Target, a murein hydrolase activator EnvC family protein (or possibly one domain of it) from an unclassified Frigoribacterium: MWAWPVASPHPVVRPFVGPPNPWSPGHRGIDVGTTEGSVVTAPDDGVVHFAGVVVDRPVLSIAHSGGVLSSFEPVVADVSKGDVVTRGQTVGVLVPGHCSDRPCLHVGARIDGEYVSPLLFLGGMEPSVLLPTRPR

Starting binder, a 119-residue nanobody: QVQLAETGGGLVQPGGARTLSCAASESVSSLLRIGWYRQAPGKPRELVAEIFRIGLTIYGDSLKGRFTISRDNAANTVNLQMNNLAPEDTALYYCNAMARSGGGFQTYWGQGTQVTVSS

Folding the sequences together gives this model.
Amino acid sequence: MWAWPVASPHPVVRPFVGPPNPWSPGHRGIDVGTTEGSVVTAPDDGVVHFAGVVVDRPVLSIAHSGGVLSSFEPVVADVSKGDVVTRGQTVGVLVPGHCSDRPCLHVGARIDGEYVSPLLFLGGMEPSVLLPTRPR
Amino acid sequence: QVQLAETGGGLVQPGGARTLSCAASESVSSLLRIGWYRQAPGKPRELVAEIFRIGLTIYGDSLKGRFTISRDNAANTVNLQMNNLAPEDTALYYCNAMARSGGGFQTYWGQGTQVTVSS
């Protein structure tokens, strides 16, 4: 089970949505509402997989046991690839740029490279995410 | 404990330019972020510009592209180039930094440097 990566309240403002077809975007994670500049914490023990900029967005990802990868954007981390982290450890801060109407954190989850809803690990899985899901 | 010292303030004519510099007691490349805020009398403090350790820069909305932040690792400073200054840019400019302290992050402020735009 994952700890939430930002402090309460952390409403899910955009749920996971598998792409309905190959040319249409889905939502490969959840967007979690929070406050500007929120501290981001590791959801579980792991090893930092990536911490840096992808195109123009700062991204943090952490490898966990069982082929699980967590990801967070837009987050500027102060940890680096290969660092060991523990559940609840402070790893970075949220920056602006993802949601237009409020500060939000995009949280992703992959099992063996396939996108799944992070709510599977956070204990808040919505039954409706089973339709019409097209994970890569 | 991070100590921050601002220099470069003063009186400038409208349309003029000025560079502010913030010196840090620790390596500026080790800070999670460092940058500038400003506060005019009777107004709330607002973000001017900041640069994160990874090089990402964020600017305040009211600057109209006239300001540029840069990090000089050799001089161990963070500089704010201000161009085409107007009276509304008159304010006390503060250096601000964030760094890891123990298990979390701490913020640090300089004493500020005054920029006054007058004709």

The site is a largely hydrophobic patch of the target, formed by the strand residues Val53, Pro58, Val76, Gly92 and Val93 and the loop residues Val95 and Pro96. Beside it lie the acidic Asp78 and the polar Thr90. The binder reaches the site with all three CDR loops. Numbering is sequential along each chain rather than following an antibody scheme, and all substitutions are in the binder.

All structures and effects on binding are a model's predictions, not measurements. Each variant is built on and compared with the current lead, initially the starting binder.

## Variant 1: F52L

Phe52, in CDR2, rests against the target's Val76 and Val95. Can leucine do the same job?

Result: The variant ranks far worse, and the model cannot place it reliably. Leucine is also hydrophobic, but probably lacks the reach and broad face of the ring.

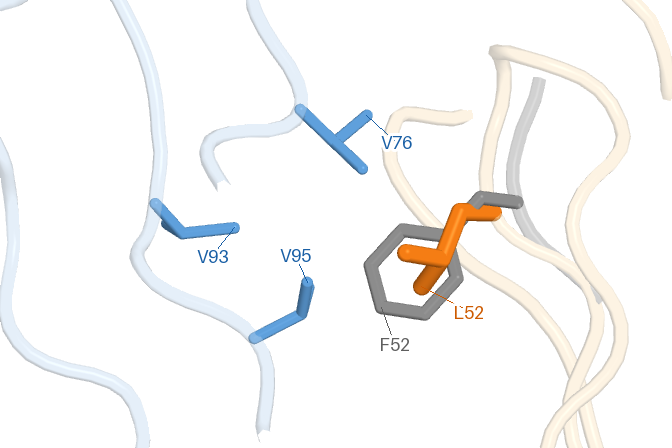
F52L laid onto the starting pose near Val76, Val93 and Val95, with the old side chain gray, the new one orange and target residues blue. These views use one predicted model apiece and draw its polar contacts as dashes; the discussion ignores those that don't recur across predictions.

## Variant 2: R100T

Arg100, in CDR3, forms a salt bridge with the target's Asp78 and a hydrogen bond to its Thr90 backbone. What happens with threonine here?

Result: Predicted affinity decreases sharply, and no dependable pose emerges. Short and neutral, threonine cannot form the salt bridge and presumably falls short of Thr90.

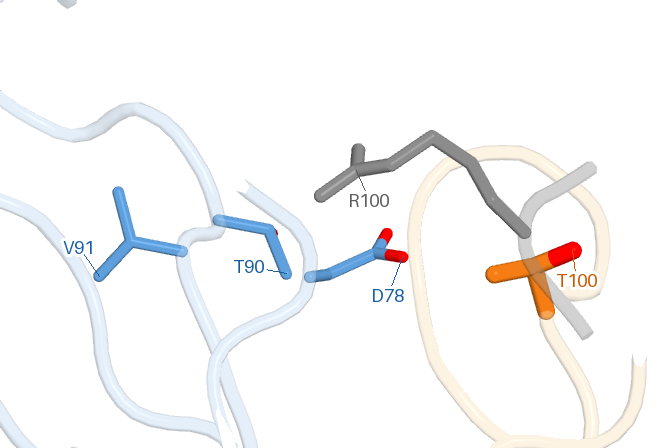
R100T with the target's Asp78, Thr90 and Val91.

## Variant 3: L56S+F105Y

Leu56, in CDR2, touches the target's Pro58, while Phe105, in CDR3, lies across its Asp78, Thr90, Gly92 and Val93. How do serine and tyrosine fare together?

Result: The pair is predicted to destabilize the complex greatly, leaving the pose uncertain. Serine removes hydrophobic surface and tyrosine adds a hydroxyl that may be hard to accommodate; either or both could be responsible.

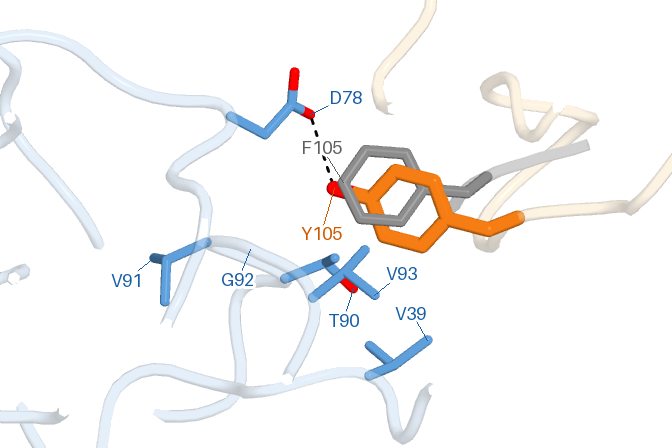
F105Y with the target's Asp78, Thr90, Gly92 and Val93.

## Variant 4: F52W

What if Phe52, against the target's Val76 and Val95, becomes the larger tryptophan?

Result: By the model, this variant is less likely to bind. Trp52 keeps both contacts and adds Val93, so the contacts do not explain the decline. The bulkier ring may fit less comfortably.

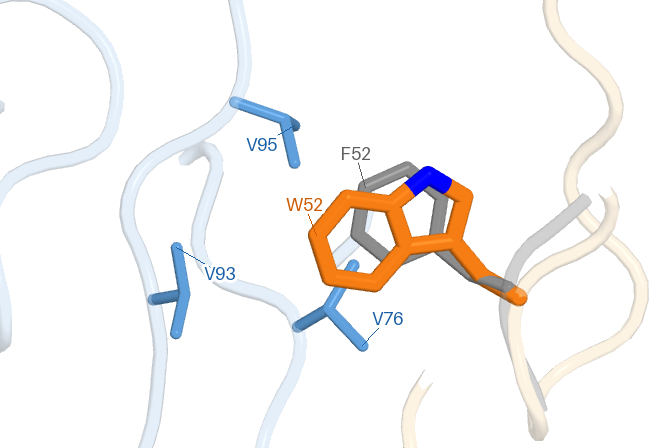
F52W with the target's Val76, Val93 and Val95.

## Variant 5: L32F

Leu32, in CDR1, touches the target's Asp78 and Val93. How does an aromatic ring do in its place?

Result: Predicted affinity increases, and L32F is carried forward in the new lead. Phe32 keeps those contacts and extends to Val76 and Ala77, probably covering hydrophobic surface that leucine left open.

Its neighbours adjust too. Phe52 now reaches the target's Val93, and Arg100 lies against Asp78. The binder's Arg53 trades its packing and backbone hydrogen bond with Asp78 for a salt bridge.

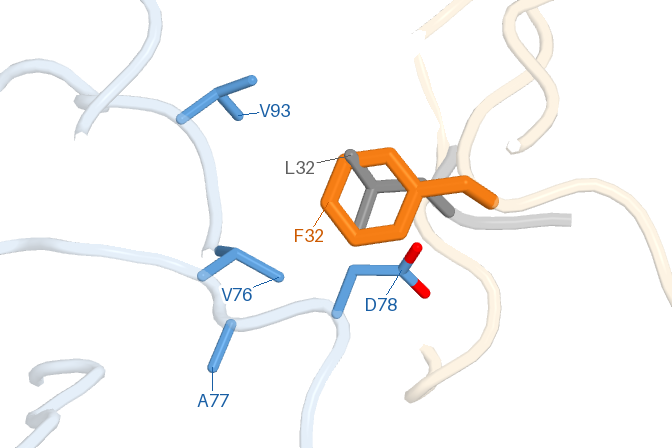
L32F with the target's Val76, Ala77, Asp78 and Val93.

## Variant 6: R100F

Arg100 now lies against the target's Asp78 while keeping its salt bridge and its bond to the Thr90 backbone. Can phenylalanine stand in?

Result: This variant ranks far worse, with no trustworthy placement. The ring offers bulk but neither charge nor a hydrogen-bond donor, suggesting that arginine's polar tip is what matters.

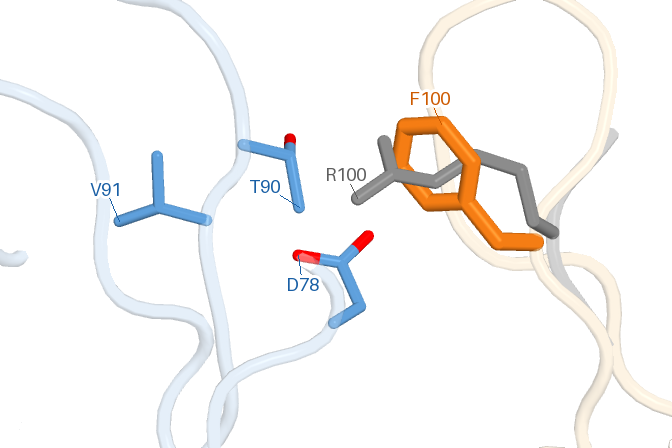
R100F with the target's Asp78, Thr90 and Val91.

## Variant 7: F52L+F105I

Phe52 covers the target's Val76, Val93 and Val95, and Phe105 its Asp78, Thr90, Gly92 and Val93. What if both become aliphatic?

Result: The model finds binding much less likely and settles on no clear pose. F52L alone was similarly damaging in the starting binder, so the effect of F105I cannot be separated out.

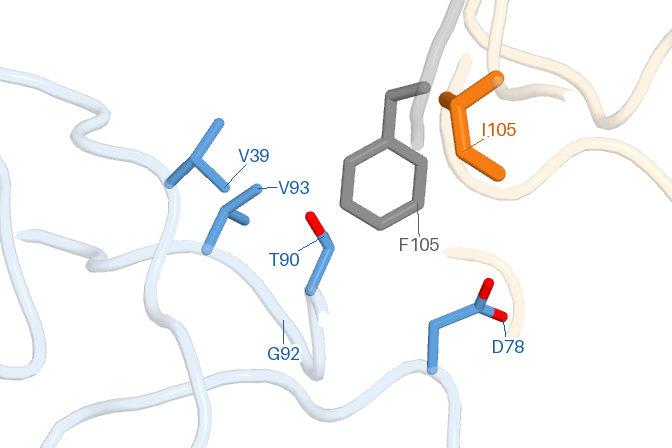
F105I laid onto the lead's pose near the target's Asp78, Thr90, Gly92 and Val93.

## Variant 8: L56Y+G103D

Leu56 touches the target's Pro58, and the backbone of Gly103, in CDR3, hydrogen-bonds to its Thr90. What do tyrosine and aspartate bring?

Result: Together they are predicted to stabilize the complex, and both join L32F in the current lead. Tyr56 spans Pro58, Val76 and Val95, Asp103 retains the backbone bond, and Arg100 now also leans on Thr90. Wider coverage of the hydrophobic patch is a plausible cause, but neither substitution is tested alone.

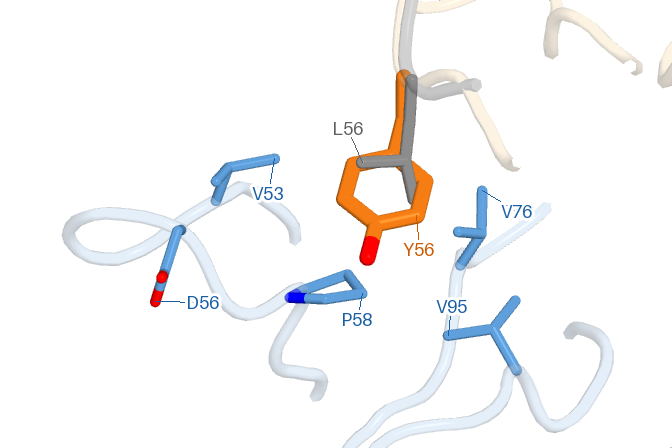
L56Y with the target's Val53, Asp56, Pro58, Val76 and Val95.

## Variant 9: F105L

Phe105 stretches from the target's Asp78 and Thr90 to Gly92 and Val93. Is leucine enough here?

Result: Predicted affinity decreases. Leu105 keeps Asp78 and Thr90 but loses Gly92 and Val93, and Arg100 no longer leans on Thr90. Glycine leaves the strand's backbone exposed, and a flat ring likely covers it better than a branched chain.

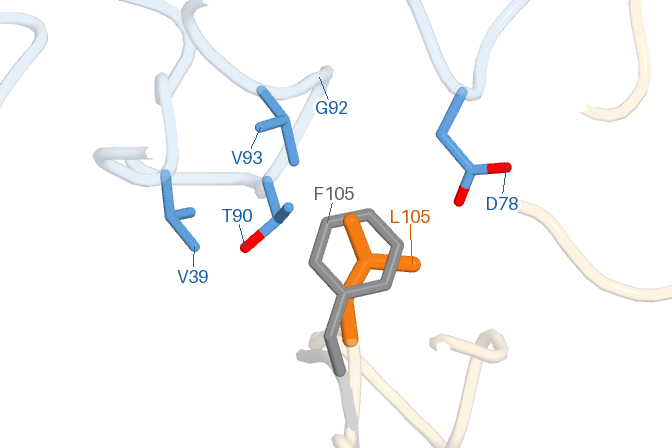
F105L with the target's Asp78, Thr90, Gly92 and Val93.

## Variant 10: S101R

Ser101, in CDR3, makes no consistent contact with the target. Does a long, positive side chain change anything?

Result: The ranking is about the same, and the lead is unchanged. Arg101 finds no lasting partner either, so this position probably faces solvent.

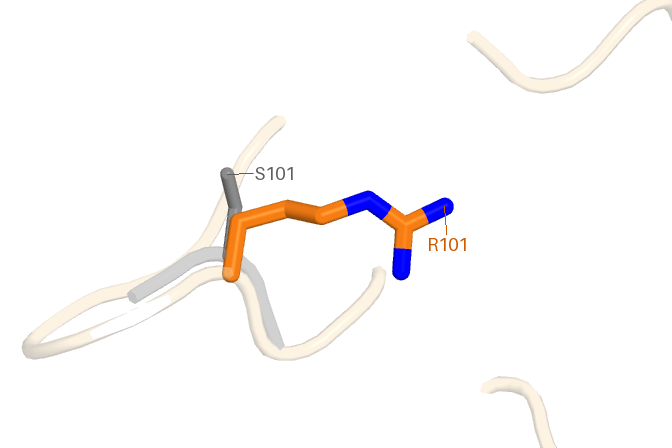
S101R, with no target residue close enough to be drawn.

## Variant 11: I54L

Ile54, in CDR2, touches the target's Val76. What follows from swapping it for its isomer?

Result: The swap is predicted to destabilize the complex. Leu54 has no persistent target contact. Isoleucine branches closer to the backbone, which may be what positions it against Val76.

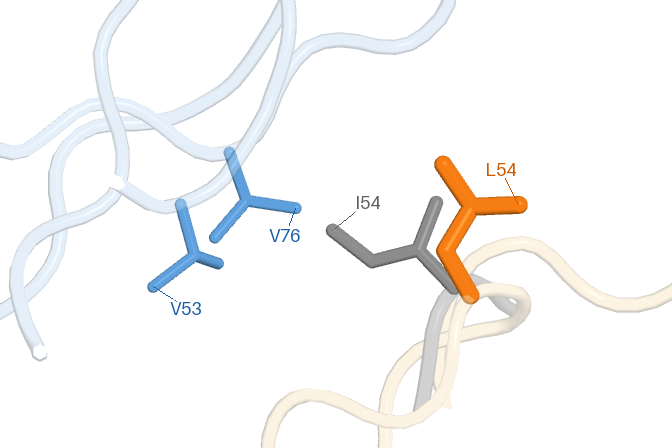
I54L with the target's Val53 and Val76.

## Variant 12: I34M+F105L

Ile34, in CDR1, has no regular target contact, whereas Phe105 meets Asp78, Thr90, Gly92 and Val93. How does methionine at 34 combine with leucine at 105?

Result: The combination ranks worse. Met34 stays clear of the target, Leu105 again loses Gly92 and Val93, and Arg100 loses its packing with Thr90. Asp103 gains a bond between its backbone and that of Thr90, but the outcome resembles F105L alone, which probably accounts for it.

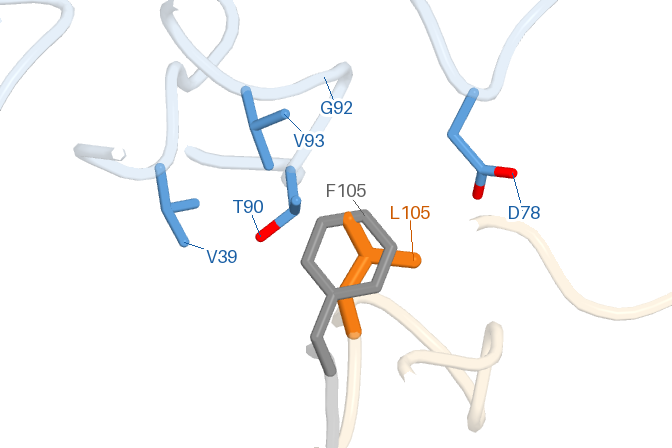
F105L with the target's Asp78, Thr90, Gly92 and Val93.

## Variant 13: F52V

Phe52 sits on the target's Val76, Val93 and Val95. Can another valine fill this place?

Result: By the model, the variant is far less likely to bind, and its position is unresolved. Valine is presumably too short to bridge these residues.

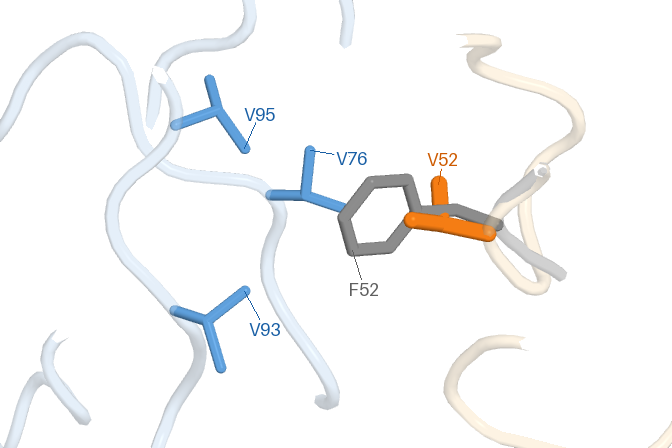
F52V laid onto the lead's pose near the target's Val76, Val93 and Val95.

## Variant 14: I58V+D103R

Ile58, in CDR2, touches the target's Val95 and Pro96, and Asp103 bonds to its Thr90 through the backbone. What comes of trimming one and reversing the other's charge?

Result: Predicted affinity is essentially unchanged, so the current lead stays. Val58 keeps both contacts. Arg103 keeps the Thr90 bond, adds a backbone-to-backbone one there, hydrogen-bonds to Thr86 and the Arg87 backbone, and lies against Gln89. Phe105 gains the target's Val39, while Arg100 loses its packing with Thr90.

The added contacts bring no net benefit. Exposed polar bonds may be worth little because water competes for them, or the substitutions may offset each other.

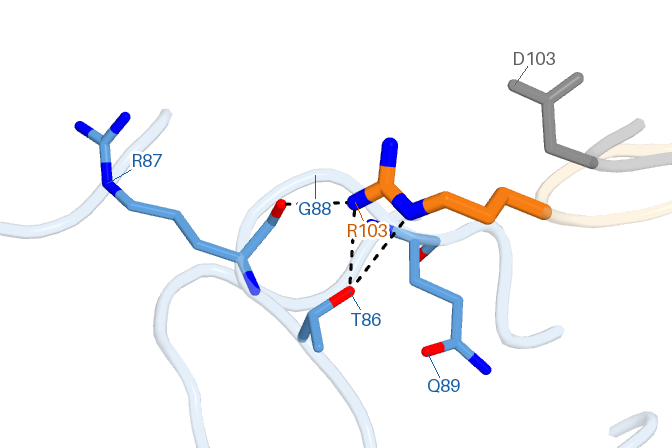
D103R with the target's Thr86, Arg87, Gly88 and Gln89.

## Variant 15: F52I

Can isoleucine, longer than valine, replace Phe52 against the target's Val76, Val93 and Val95?

Result: It ranks far worse, without a reliable pose. Leucine, valine and isoleucine all fare poorly while tryptophan costs less, suggesting that this spot needs an aromatic ring of about phenylalanine's size.

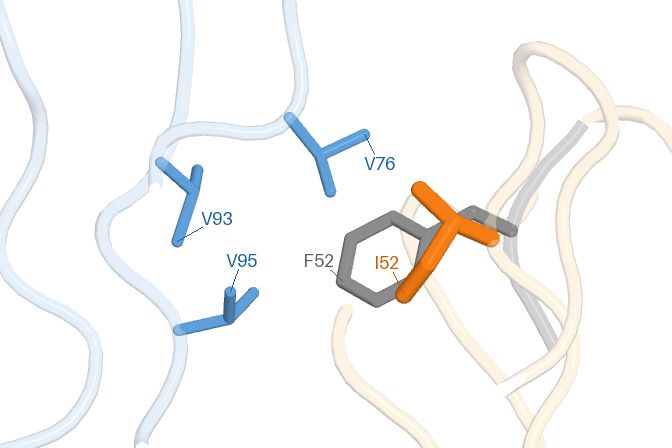
F52I with the target's Val76, Val93 and Val95.

## Variant 16: Y56G

Tyr56 covers the target's Pro58, Val76 and Val95. What happens with no side chain there?

Result: A large destabilization is predicted, and the model cannot dock the variant with confidence. Glycine likely uncovers the patch and may loosen CDR2. This supports a need for hydrophobic bulk at 56, though it does not show that tyrosine alone beats leucine.

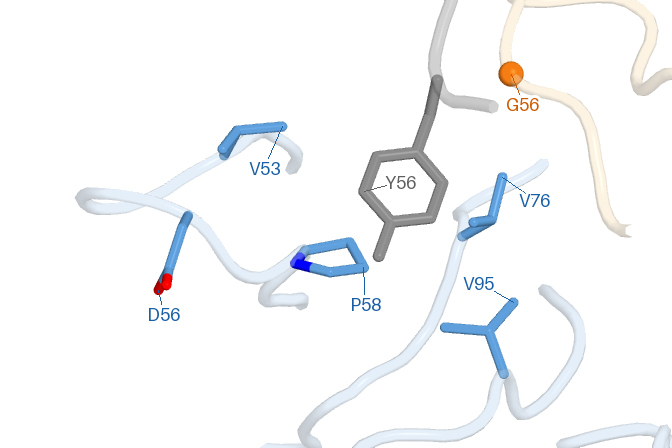
Y56G with the target's Pro58, Val76 and Val95.

## Variant 17: R100Y

Arg100 lies against the target's Asp78 and Thr90, with a salt bridge to the first and a backbone bond to the second. Can tyrosine, a ring with a hydrogen-bond donor, take over?

Result: Predicted affinity decreases steeply. Tyr100 only rests against Thr90, with neither polar bond. Phe52 also loses Val93, and Asp103 its bond to Thr90. As with threonine and phenylalanine, the missing charged tip is the likely cause.

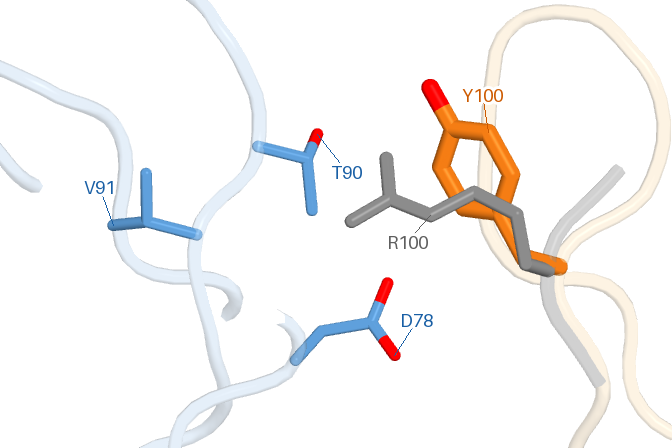
R100Y with the target's Asp78, Thr90 and Val91.

## The final design

The best design is variant 8, carrying L32F+L56Y+G103D. It ranks far better than the starting binder, and its interface is predicted with confidence.

Final sequence: QVQLAETGGGLVQPGGARTLSCAASESVSSLFRIGWYRQAPGKPRELVAEIFRIGYTIYGDSLKGRFTISRDNAANTVNLQMNNLAPEDTALYYCNAMARSGDGFQTYWGQGTQVTVSS

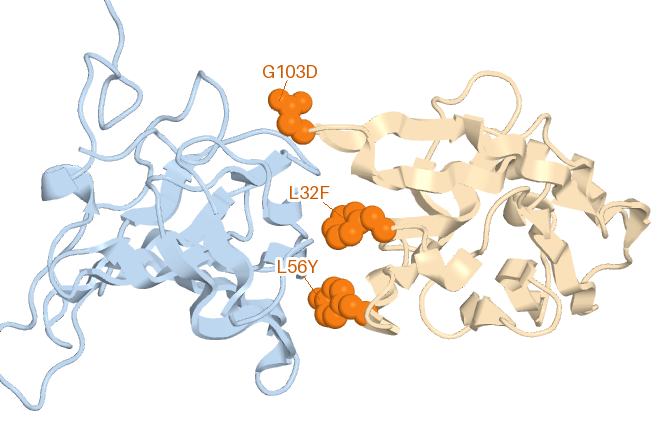
The final complex, with the target pale blue, the binder pale orange and the L32F, L56Y and G103D side chains as orange spheres.

## What this target wants

The predictions favor aromatic cover over the target's hydrophobic patch. On the binder, that means phenylalanine at 32 across Val76 to Asp78 and Val93, at 52 on Val76, Val93 and Val95, and at 105 over Gly92 and Val93. Position 56 appears to need bulk against Pro58, supplied in the best design by tyrosine. Isoleucine is preferred to leucine at 54, and a branched hydrophobic residue at 58 covers Val95 and Pro96.

At the polar edge, the model favors arginine at 100, linking the target's Asp78 and Thr90 backbone, with the binder's Arg53 also pairing with Asp78. Positions 101 and 103 look more permissive, the latter bonding to Thr90 through its backbone with each side chain tried.

The predictions argue against aliphatic residues or tryptophan at 52, leucine at 54 or 105, glycine at 56, and neutral replacements for Arg100.